Fitting a nanobody to a DUF488 domain-containing protein

The starting design is a 115-residue nanobody that rests its three CDR loops and part of its framework on helices and neighboring loops of a DUF488 domain-containing protein from Cyanobacteriota. All structures and binding effects here are computed, and would take experiments to confirm.

Target: MLTSYYAVTPPETPGAICISRGMPHRTRYRRYWPLAPGKWFKSVSRATYLSRYRTILDALDPERVWAELYELAAGAEPILLCFESPQGFCHRRLAARWLASNLGVTVPEGRLENGRRITVAPW

Starting nanobody: EVQLVESGGGLVQAGESLRLSCAASGSTSNILQMGWYRQPPGKQREGVAAIIRGGYTSYAESVKGRFAISKANAKNTVYLQMNSLRPEDTAVYYCKVIYKGRDYWGQGTQVTVSS

In silico complex, binder last:
């Protein structure tokens, strides 16, 4: 399982999953709503954002989330997508760390290039 | 460290069944995921089925209703029951285990389905 962002991950990419509230204009990514931030995501401070997103994660079962992401990926390795580049603030990093800490796994930032996994950053 | 032992591959005719087994040994307490991938001739490896800690399962769309994954927890063994086999199911089948942030792979077993 990876995190990535839309600019380097075309919609046809195997395992591509939107976890943002929106997606790029005229695209159709598979979507996983439980990991999306609330409607508040543009209207709060970063500190309030972190607190509210933690509340969302605390209400989820990490094993169930993991299984549902694999089901949605339909035989591919899941790639969790938001808009921001790796240098930007994004909830995908929080989701990756939450999965890693609860499940004893790694969910790094990366992308697929010619079917090969490229790891860009460990979270 | 995890060691994987696979069995149950072979040659069968279309419409027949096979059962694959994969036994995990070594440091195997609280395995997150056990499952099966396949590599068809000349194609990329693709996921087939997985069983996750907590009893959750996932299937590739092409095998839903024909394949069933199960686990014998006392043995850390995963099974793939493959029913109604088709020529397009011909592949090398690999066992995969996810344990403590690492992927472990078996050596693969050949499944060949003739028409």
């Amino acid at each position: 399982m990876l995190t990535s962002y839309y600019a380097v991950t075309p919609p046809e990419t195997p395992g591509a999953i939107c976890i943002s509230r929106g997606m790029p204009h005229r695209t159709r990514y598979r979507r996983y709503w439980p990991l999306a931030p609330g409607k508040w995501f543009k209207s709060v401070s970063r500190a309030t954002y972190l607190s509210r997103y933690r509340t969302i994660l605390d209400a989820l079962d990490p094993e169930r989330v993991w299984a549902e992401l694999y089901e949605l990926a339909a035989g591919a390795e899941p790639i969790l997508l938001c808009f921001e580049s790796p240098q930007g603030f994004c909830h995908r990093r929080l989701a990756a760390r939450w999965l890693a800490s609860n499940l004893g796994v790694t969910v790094p930032e990366g992308r697929l290039e010619n079917g090969r996994r490229i790891t860009v950053a460990p979270w | 460290e995890v060691q994987l032992v696979e069995s149950g591959g072979g040659l069968v005719q279309a419409g027949e069944s096979l059962r694959l087994s994969c036994a995990a040994s070594g440091s195997t307490s609280n395995i997150l995921q056990m499952g099966w991938y396949r590599q068809p001739p000349g194609k990329q490896r693709e996921g087939v089925a997985a069983i996750i800690r907590g009893g959750y399962t996932s299937y590739a769309e092409s095998v839903k209703g024909r394949f069933a994954i199960s686990k014998a927890n006392a043995k850390n063994t995963v099974y793939l029951q493959m029913n109604s086999l088709r020529p397009e199911d011909t592949a090398v089948y690999y066992c995969k285990v996810i344990y403590k942030g690492r992927d472990y792979w078996g050596q693969g077993t050949q499944v060949t389905v003739s028409s």

Numbering runs sequentially along each chain, not by an antibody scheme. In CDR1, L32 and Q33 meet target W66. In CDR2, I52, R53, Y56, S58 and Y59 follow the target from D61 to E71. In CDR3, K96 pairs with target E77, and G101 bonds to target G104. Framework residues Y37, G47 and K64 reach target E77, G75 and E71, respectively. Each round makes substitutions in the parent, the best design so far.

In round 1, Q33->L, R53->K and Y56->H replace residues that bond to target W66, E63 and D61, respectively. Can I order this without worrying about losing binding? No, predicted binding drops sharply, and the parent stays. No reliable pose emerges. Leucine cannot make glutamine's side-chain hydrogen bond, which may be part of the cost.

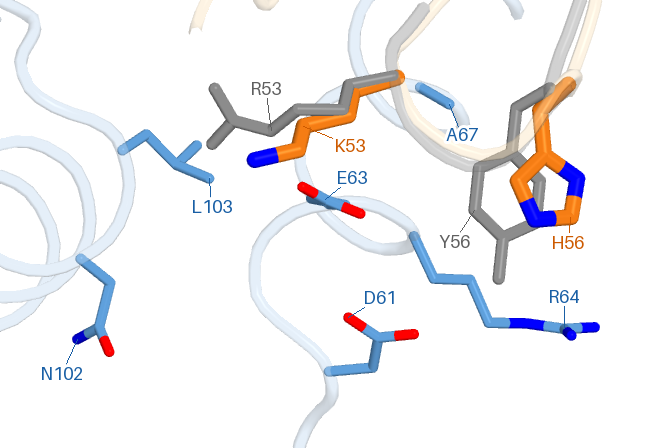
Y56->H and R53->K overlaid on the parent's pose near target D61 and E63, with old side chains gray, new ones orange and target residues blue. Here and below, any dashes link polar atoms that lie close in one sampled model; the discussion ignores those that don't recur across predictions.

Round 2 tries R53->Y, T57->K and K96->N. R53 and K96 form salt bridges with target E63 and E77, while T57 grazes target E71. Does this improve binding, or is it a liability? It is a severe predicted liability, with no settled pose. Removing two positive partners of an acidic surface is a plausible cause.

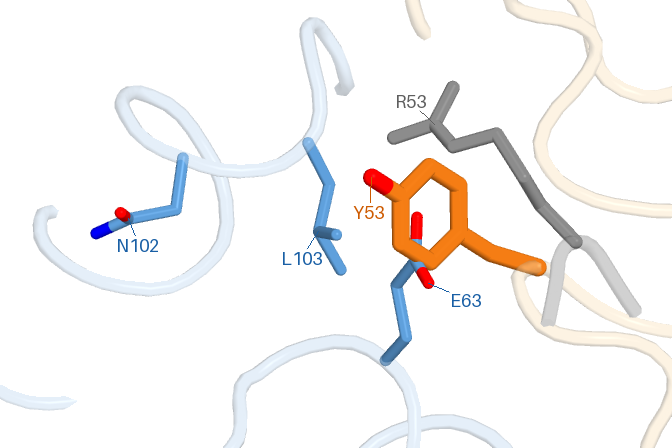
R53->Y overlaid on the parent's pose, near target E63, N102 and L103.

Round 3 makes L32->F and I52->F, where L32 leans on target W66 and L103, and I52 on target W66 and A67. Is this variant better, worse or the same as the parent? Worse, by prediction, and its placement is uncertain. Two new rings around one tryptophan may crowd it, though either might fit alone.

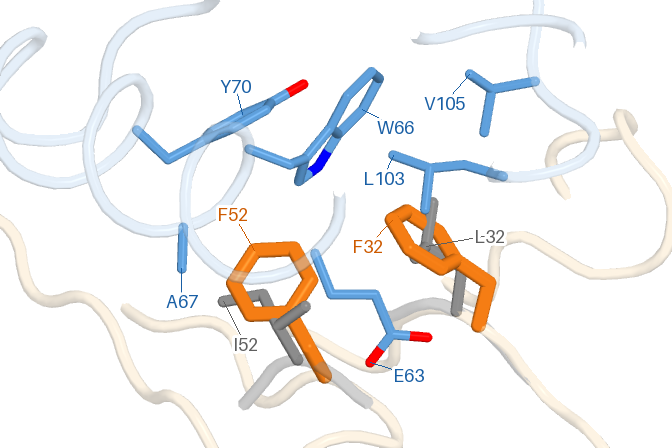
L32->F and I52->F around target W66, A67 and L103.

Round 4 brings G54->N, Y56->R and K100->T. Y56 hydrogen-bonds to target D61 and lies against target E63, R64 and A67; the other two hardly reach the target. Does the nanobody now bind more or less avidly? Far less avidly, the prediction suggests, without a dependable pose. Arginine may suit the ring's place poorly, especially beside positively charged target R64.

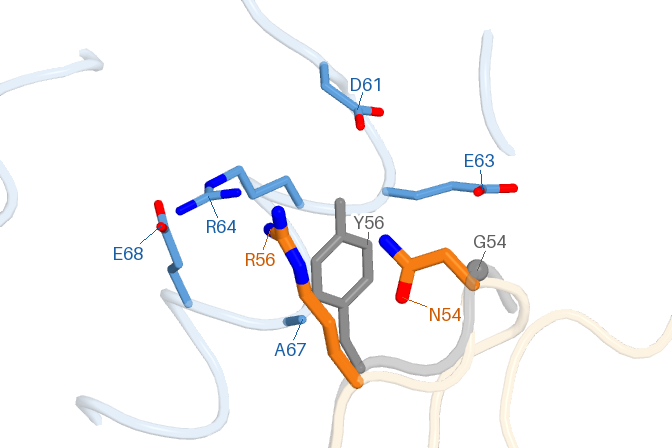
Y56->R and G54->N overlaid on the parent's pose, near target D61, E63 and R64.

Round 5 combines R53->T, Y56->N and G101->N, at residues bonded to target E63, D61 and G104, respectively. Keep or toss? Toss; computed binding worsens greatly, and no clear docking remains. The shorter side chains at 53 and 56 probably give up both the salt bridge and the ring's packing.

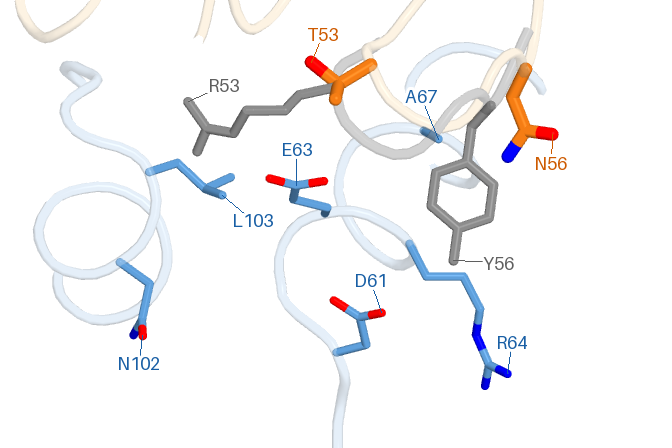
Y56->N and R53->T beside target D61, E63, R64 and A67.

Round 6 tests R53->D, Y56->R and I98->T, altering the same partners of target E63 and D61, plus an isoleucine that brushes target W66, Y70 and V105. Would you call the result a stronger or weaker binder? Much weaker, as modelled. The pose is unresolved, but aspartate at 53 could repel the glutamate that arginine attracts.

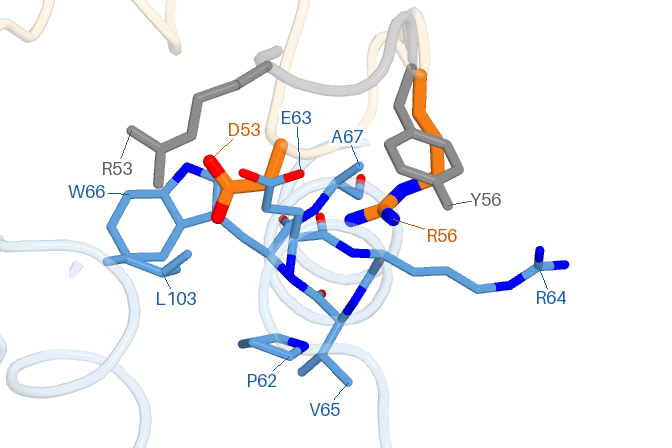
Y56->R and R53->D overlaid on the parent's pose, near target E63, R64 and W66.

Round 7 makes G54->N and G101->N. G54 skims target E63, and G101 shares a backbone hydrogen bond with target G104. Can I order this pair without risking binding? No, binding is expected to drop. With no trustworthy pose, contacts cannot explain why, and the result does not show that either position needs glycine.

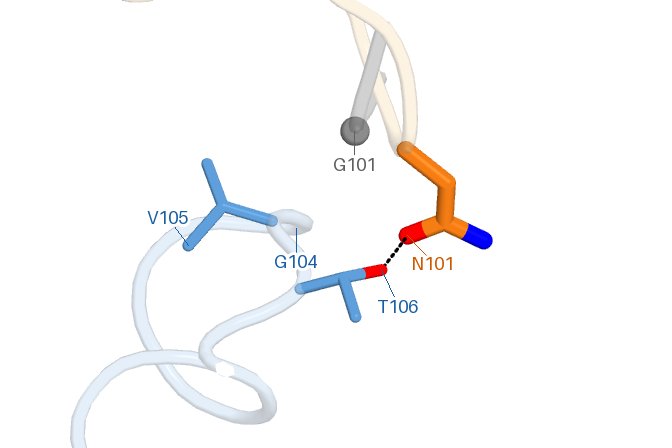
G101->N beside target G104, V105 and T106.

Round 8 pairs S58->Y with G101->K. S58 rests against target E71, and G101 has its backbone bond to target G104. Is this an improvement or a liability? It improves predicted binding, and both substitutions enter the parent. Y58 covers target Y70 and E71, while K101 keeps the backbone bond and presses against target G104 and V105. Packing on target E63 passes from binder R53 to I52. The larger side chains probably bury more surface, though their shares cannot be separated.

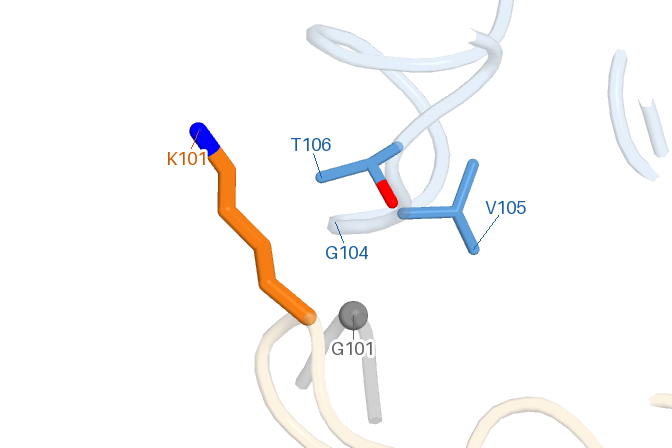
G101->K beside target G104, V105 and T106.

Round 9 tries L32->P, Y56->I and Y58->F. L32 contacts target W66 and L103, Y56 the patch around target D61, and Y58 target Y70 and E71. Better, worse or the same as the parent? Far worse in the computation, with no convincing pose. Proline may distort CDR1, and isoleucine lacks Y56's hydrogen-bonding hydroxyl.

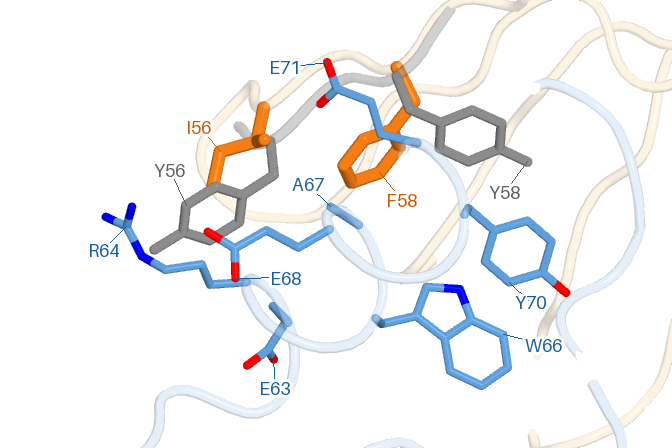
Y56->I and Y58->F overlaid on the parent's pose, near target R64, A67, Y70 and E71.

Round 10 makes R53->N, Y56->W and K101->I, at the partners of target E63, D61 and G104. Is binding more or less avid afterward? Less avid, by prediction. The nanobody docks differently: I101 nestles among target R54, L57, L94, R97 and W98, with a backbone bond to R97. N53 grazes target T106, and W56 finds no steady partner. Losing the polar contacts of CDR2 may release the original pose.

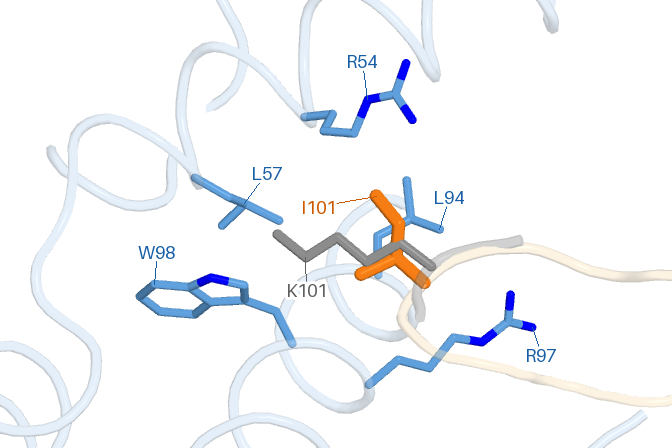
K101->I among target R54, L57, L94, R97 and W98, with the parent overlaid on the variant's pose.

Round 11 applies Y56->S and Y58->F to the tyrosines lying by target D61 and Y70, respectively. Keep or toss? Toss; modelled binding falls steeply, leaving the pose in doubt. Phenylalanine preserves a ring while serine removes one, so position 56 is the likelier cause.

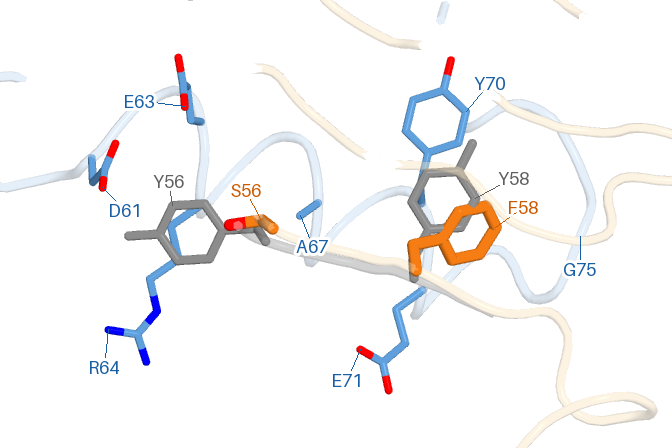
Y58->F and Y56->S along target D61, R64, A67, Y70 and E71.

Round 12 tests Y56->H and K101->G. Y56 touches target D61, E63, R64 and A67, and K101 lies on target G104 and V105. Would this be a stronger or weaker binder? Weaker, as computed. H56 retains only target A67. G101 keeps the backbone bond but loses the packing. Both losses plausibly matter, even though binder R53 settles back against target E63.

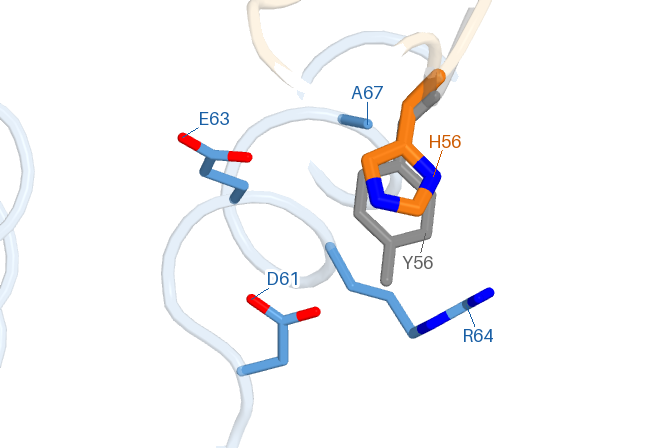
Y56->H beside target D61, E63, R64 and A67.

Round 13 brings L32->F and D103->E. L32 sits against target W66 and L103, while binder D103 has no lasting contact. Can I order this without worrying about binding? Yes, predicted binding improves, and both substitutions carry forward. F32 keeps leucine's partners and adds target V105. Binder E103 stays out of steady contact, and K96 loses its salt bridge to target E77. Fuller coverage of the hydrophobic patch is the likely gain, though it is not isolated. This also casts suspicion on I52->F in round 3.

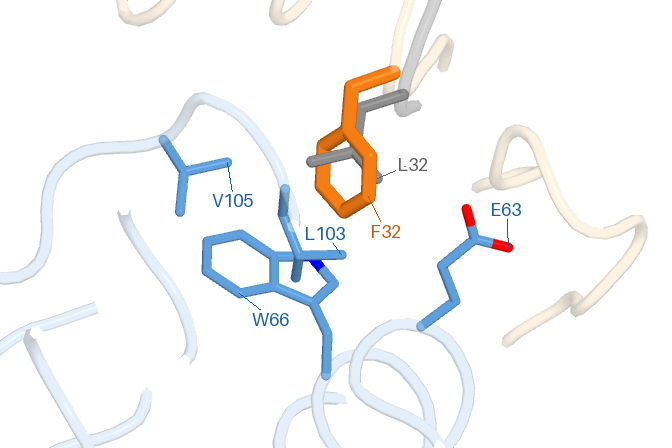
L32->F beside target E63, W66, L103 and V105.

Round 14 makes Y56->W and I98->F. Y56 bonds to target D61, and I98 lightly touches target W66, G104 and V105. Does this help binding, or is it a liability? It is a major predicted liability, with no credible pose. Tryptophan cannot reproduce tyrosine's hydroxyl, and either larger side chain may fit poorly.

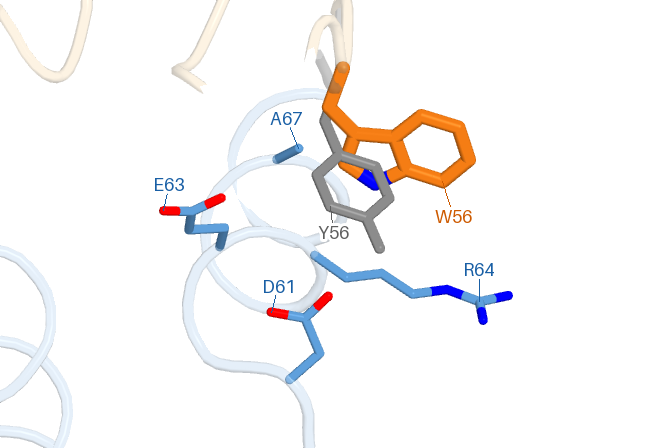
Y56->W overlaid on the parent's pose, near target D61, E63, R64 and A67.

Round 15 combines F32->M, G54->V and Y58->L. F32 covers target W66, L103 and V105, G54 skims target E63, and Y58 spans target A67, Y70 and E71. Is the variant better, worse or the same? Much worse, the prediction says, and it cannot be placed reliably. Trading two flat rings for aliphatic chains may loosen the packing.

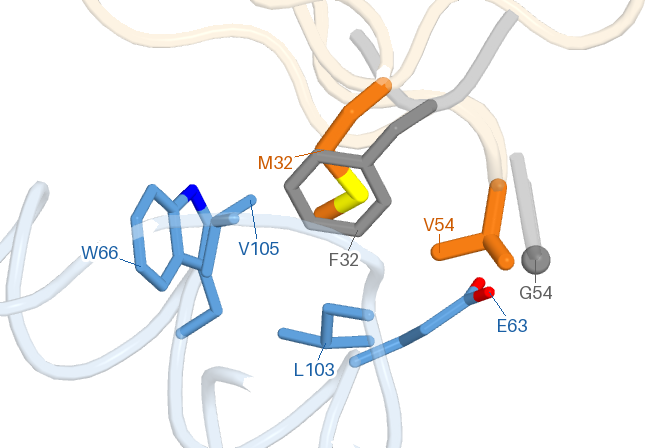
F32->M and G54->V near target E63, W66, L103 and V105.

Round 16 tries R53->K, Y56->D and Y58->L, changing the salt bridge to target E63 and the rings by target D61 and Y70. Does the nanobody bind more or less avidly? Far less avidly, as modelled, with no firm pose. Two rings are gone, and aspartate would probably be repelled by target D61 and E63.

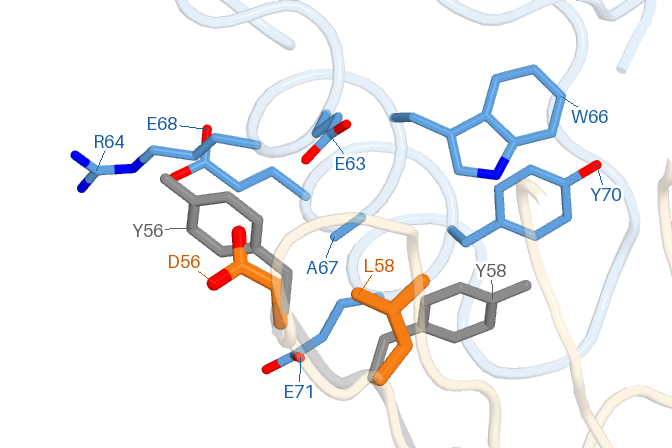
Y58->L and Y56->D overlaid on the parent's pose, near target E63, A67, Y70 and E71.

Round 17 makes I52->T, G54->R and Y58->F. I52 rests on target E63, W66 and A67, G54 just reaches target E63, and Y58 covers target A67, Y70 and E71. Keep or toss? Keep; predicted binding improves, and all three join the parent. R54 forms salt bridges with target D61 and E63. T52 and the backbones of R53 and R54 hydrogen-bond to that glutamate, although R53 gives up its salt bridge. F58 keeps the tyrosine's contacts, suggesting the hydroxyl is dispensable. Elsewhere, F32 gains target E63 and K101 gains target T106, while Y37 loses packing against target E77. The richer network around the acidic pair probably explains the gain.

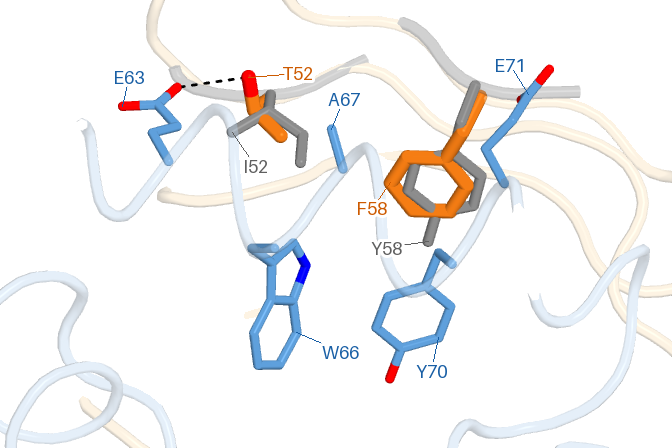
Y58->F and I52->T along target E63, W66, A67, Y70 and E71.

Round 18 tests R54->M, K96->R and I98->W. Binder R54 bridges target D61 and E63, K96 hardly meets target E77, and I98 brushes target W66, G104 and V105. Would you call the result stronger or weaker? Weaker, by prediction. R96 gains a salt bridge to target E77, and W98 lies against target W66, V105 and T106. However, M54 holds target E63 without either salt bridge, and K101 loses target V105 and T106. These losses seem to outweigh the additions.

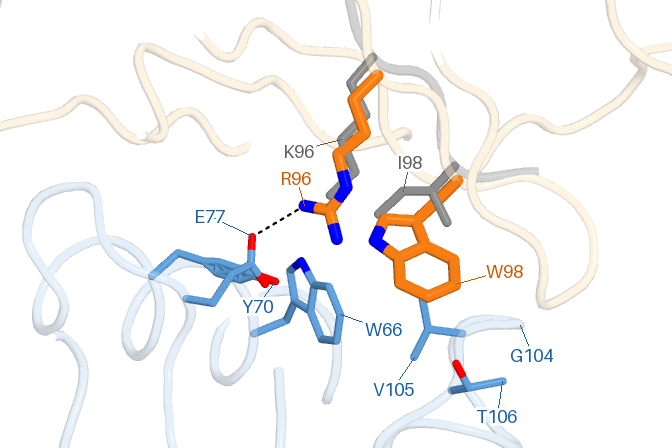
I98->W and K96->R near target W66, E77, V105 and T106.

Round 19 pairs Y56->S with I98->F. Y56 bonds to target D61 and lies along target E63, R64 and A67, while I98 sits loosely by target W66. Can I order this without fear of losing binding? No, expected binding falls a long way, and the parent stays. No pose is dependable, but serine is probably too short to replace tyrosine's contacts, and F98 may add crowding.

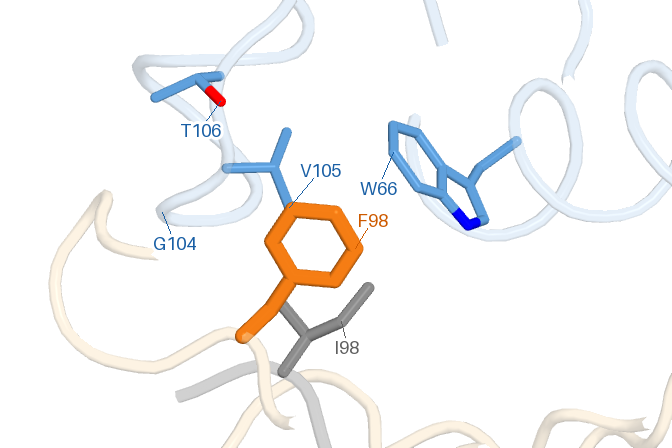
I98->F beside target W66, G104 and V105.

The best design overall comes from round 17 and is predicted to bind far better than the start. It carries L32->F, I52->T, G54->R, S58->F, G101->K and D103->E.

Final nanobody: EVQLVESGGGLVQAGESLRLSCAASGSTSNIFQMGWYRQPPGKQREGVAAITRRGYTFYAESVKGRFAISKANAKNTVYLQMNSLRPEDTAVYYCKVIYKKREYWGQGTQVTVSS

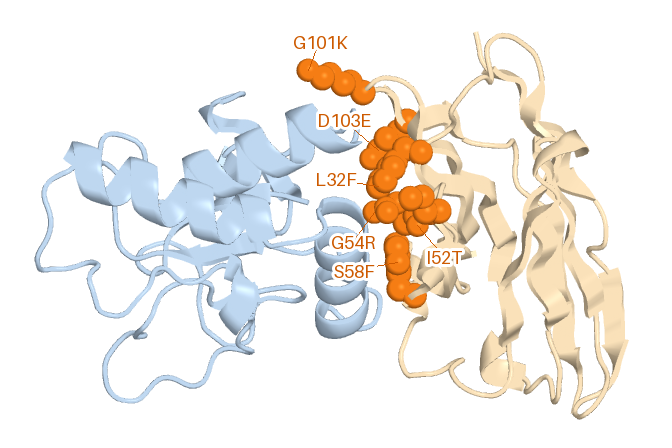
The final complex, with the target pale blue, the binder pale orange and side chains that differ from the start as orange spheres.

The predictions favor a binder that meets target D61 and E63 with positive charge and hydrogen bonds, here from R54, T52 and the backbone of R53. They favor tyrosine at binder 56, which combines a bond to target D61 with packing along the helix. Aromatic rings suit binder 32, over target W66, L103 and V105, and binder 58, over target A67, Y70 and E71. Lysine at 101 adds packing to a backbone bond with target G104. Binder Q33, Y37, G47, Y59 and K64 retain their supporting polar contacts.

The predictions disfavor every variant that replaces Y56, although that change is never tested alone. With the same caution, they argue against acidic residues facing the target's acidic pair, aliphatic replacements for the rings at 32 and 58, and bulky aromatics at 52 or 98.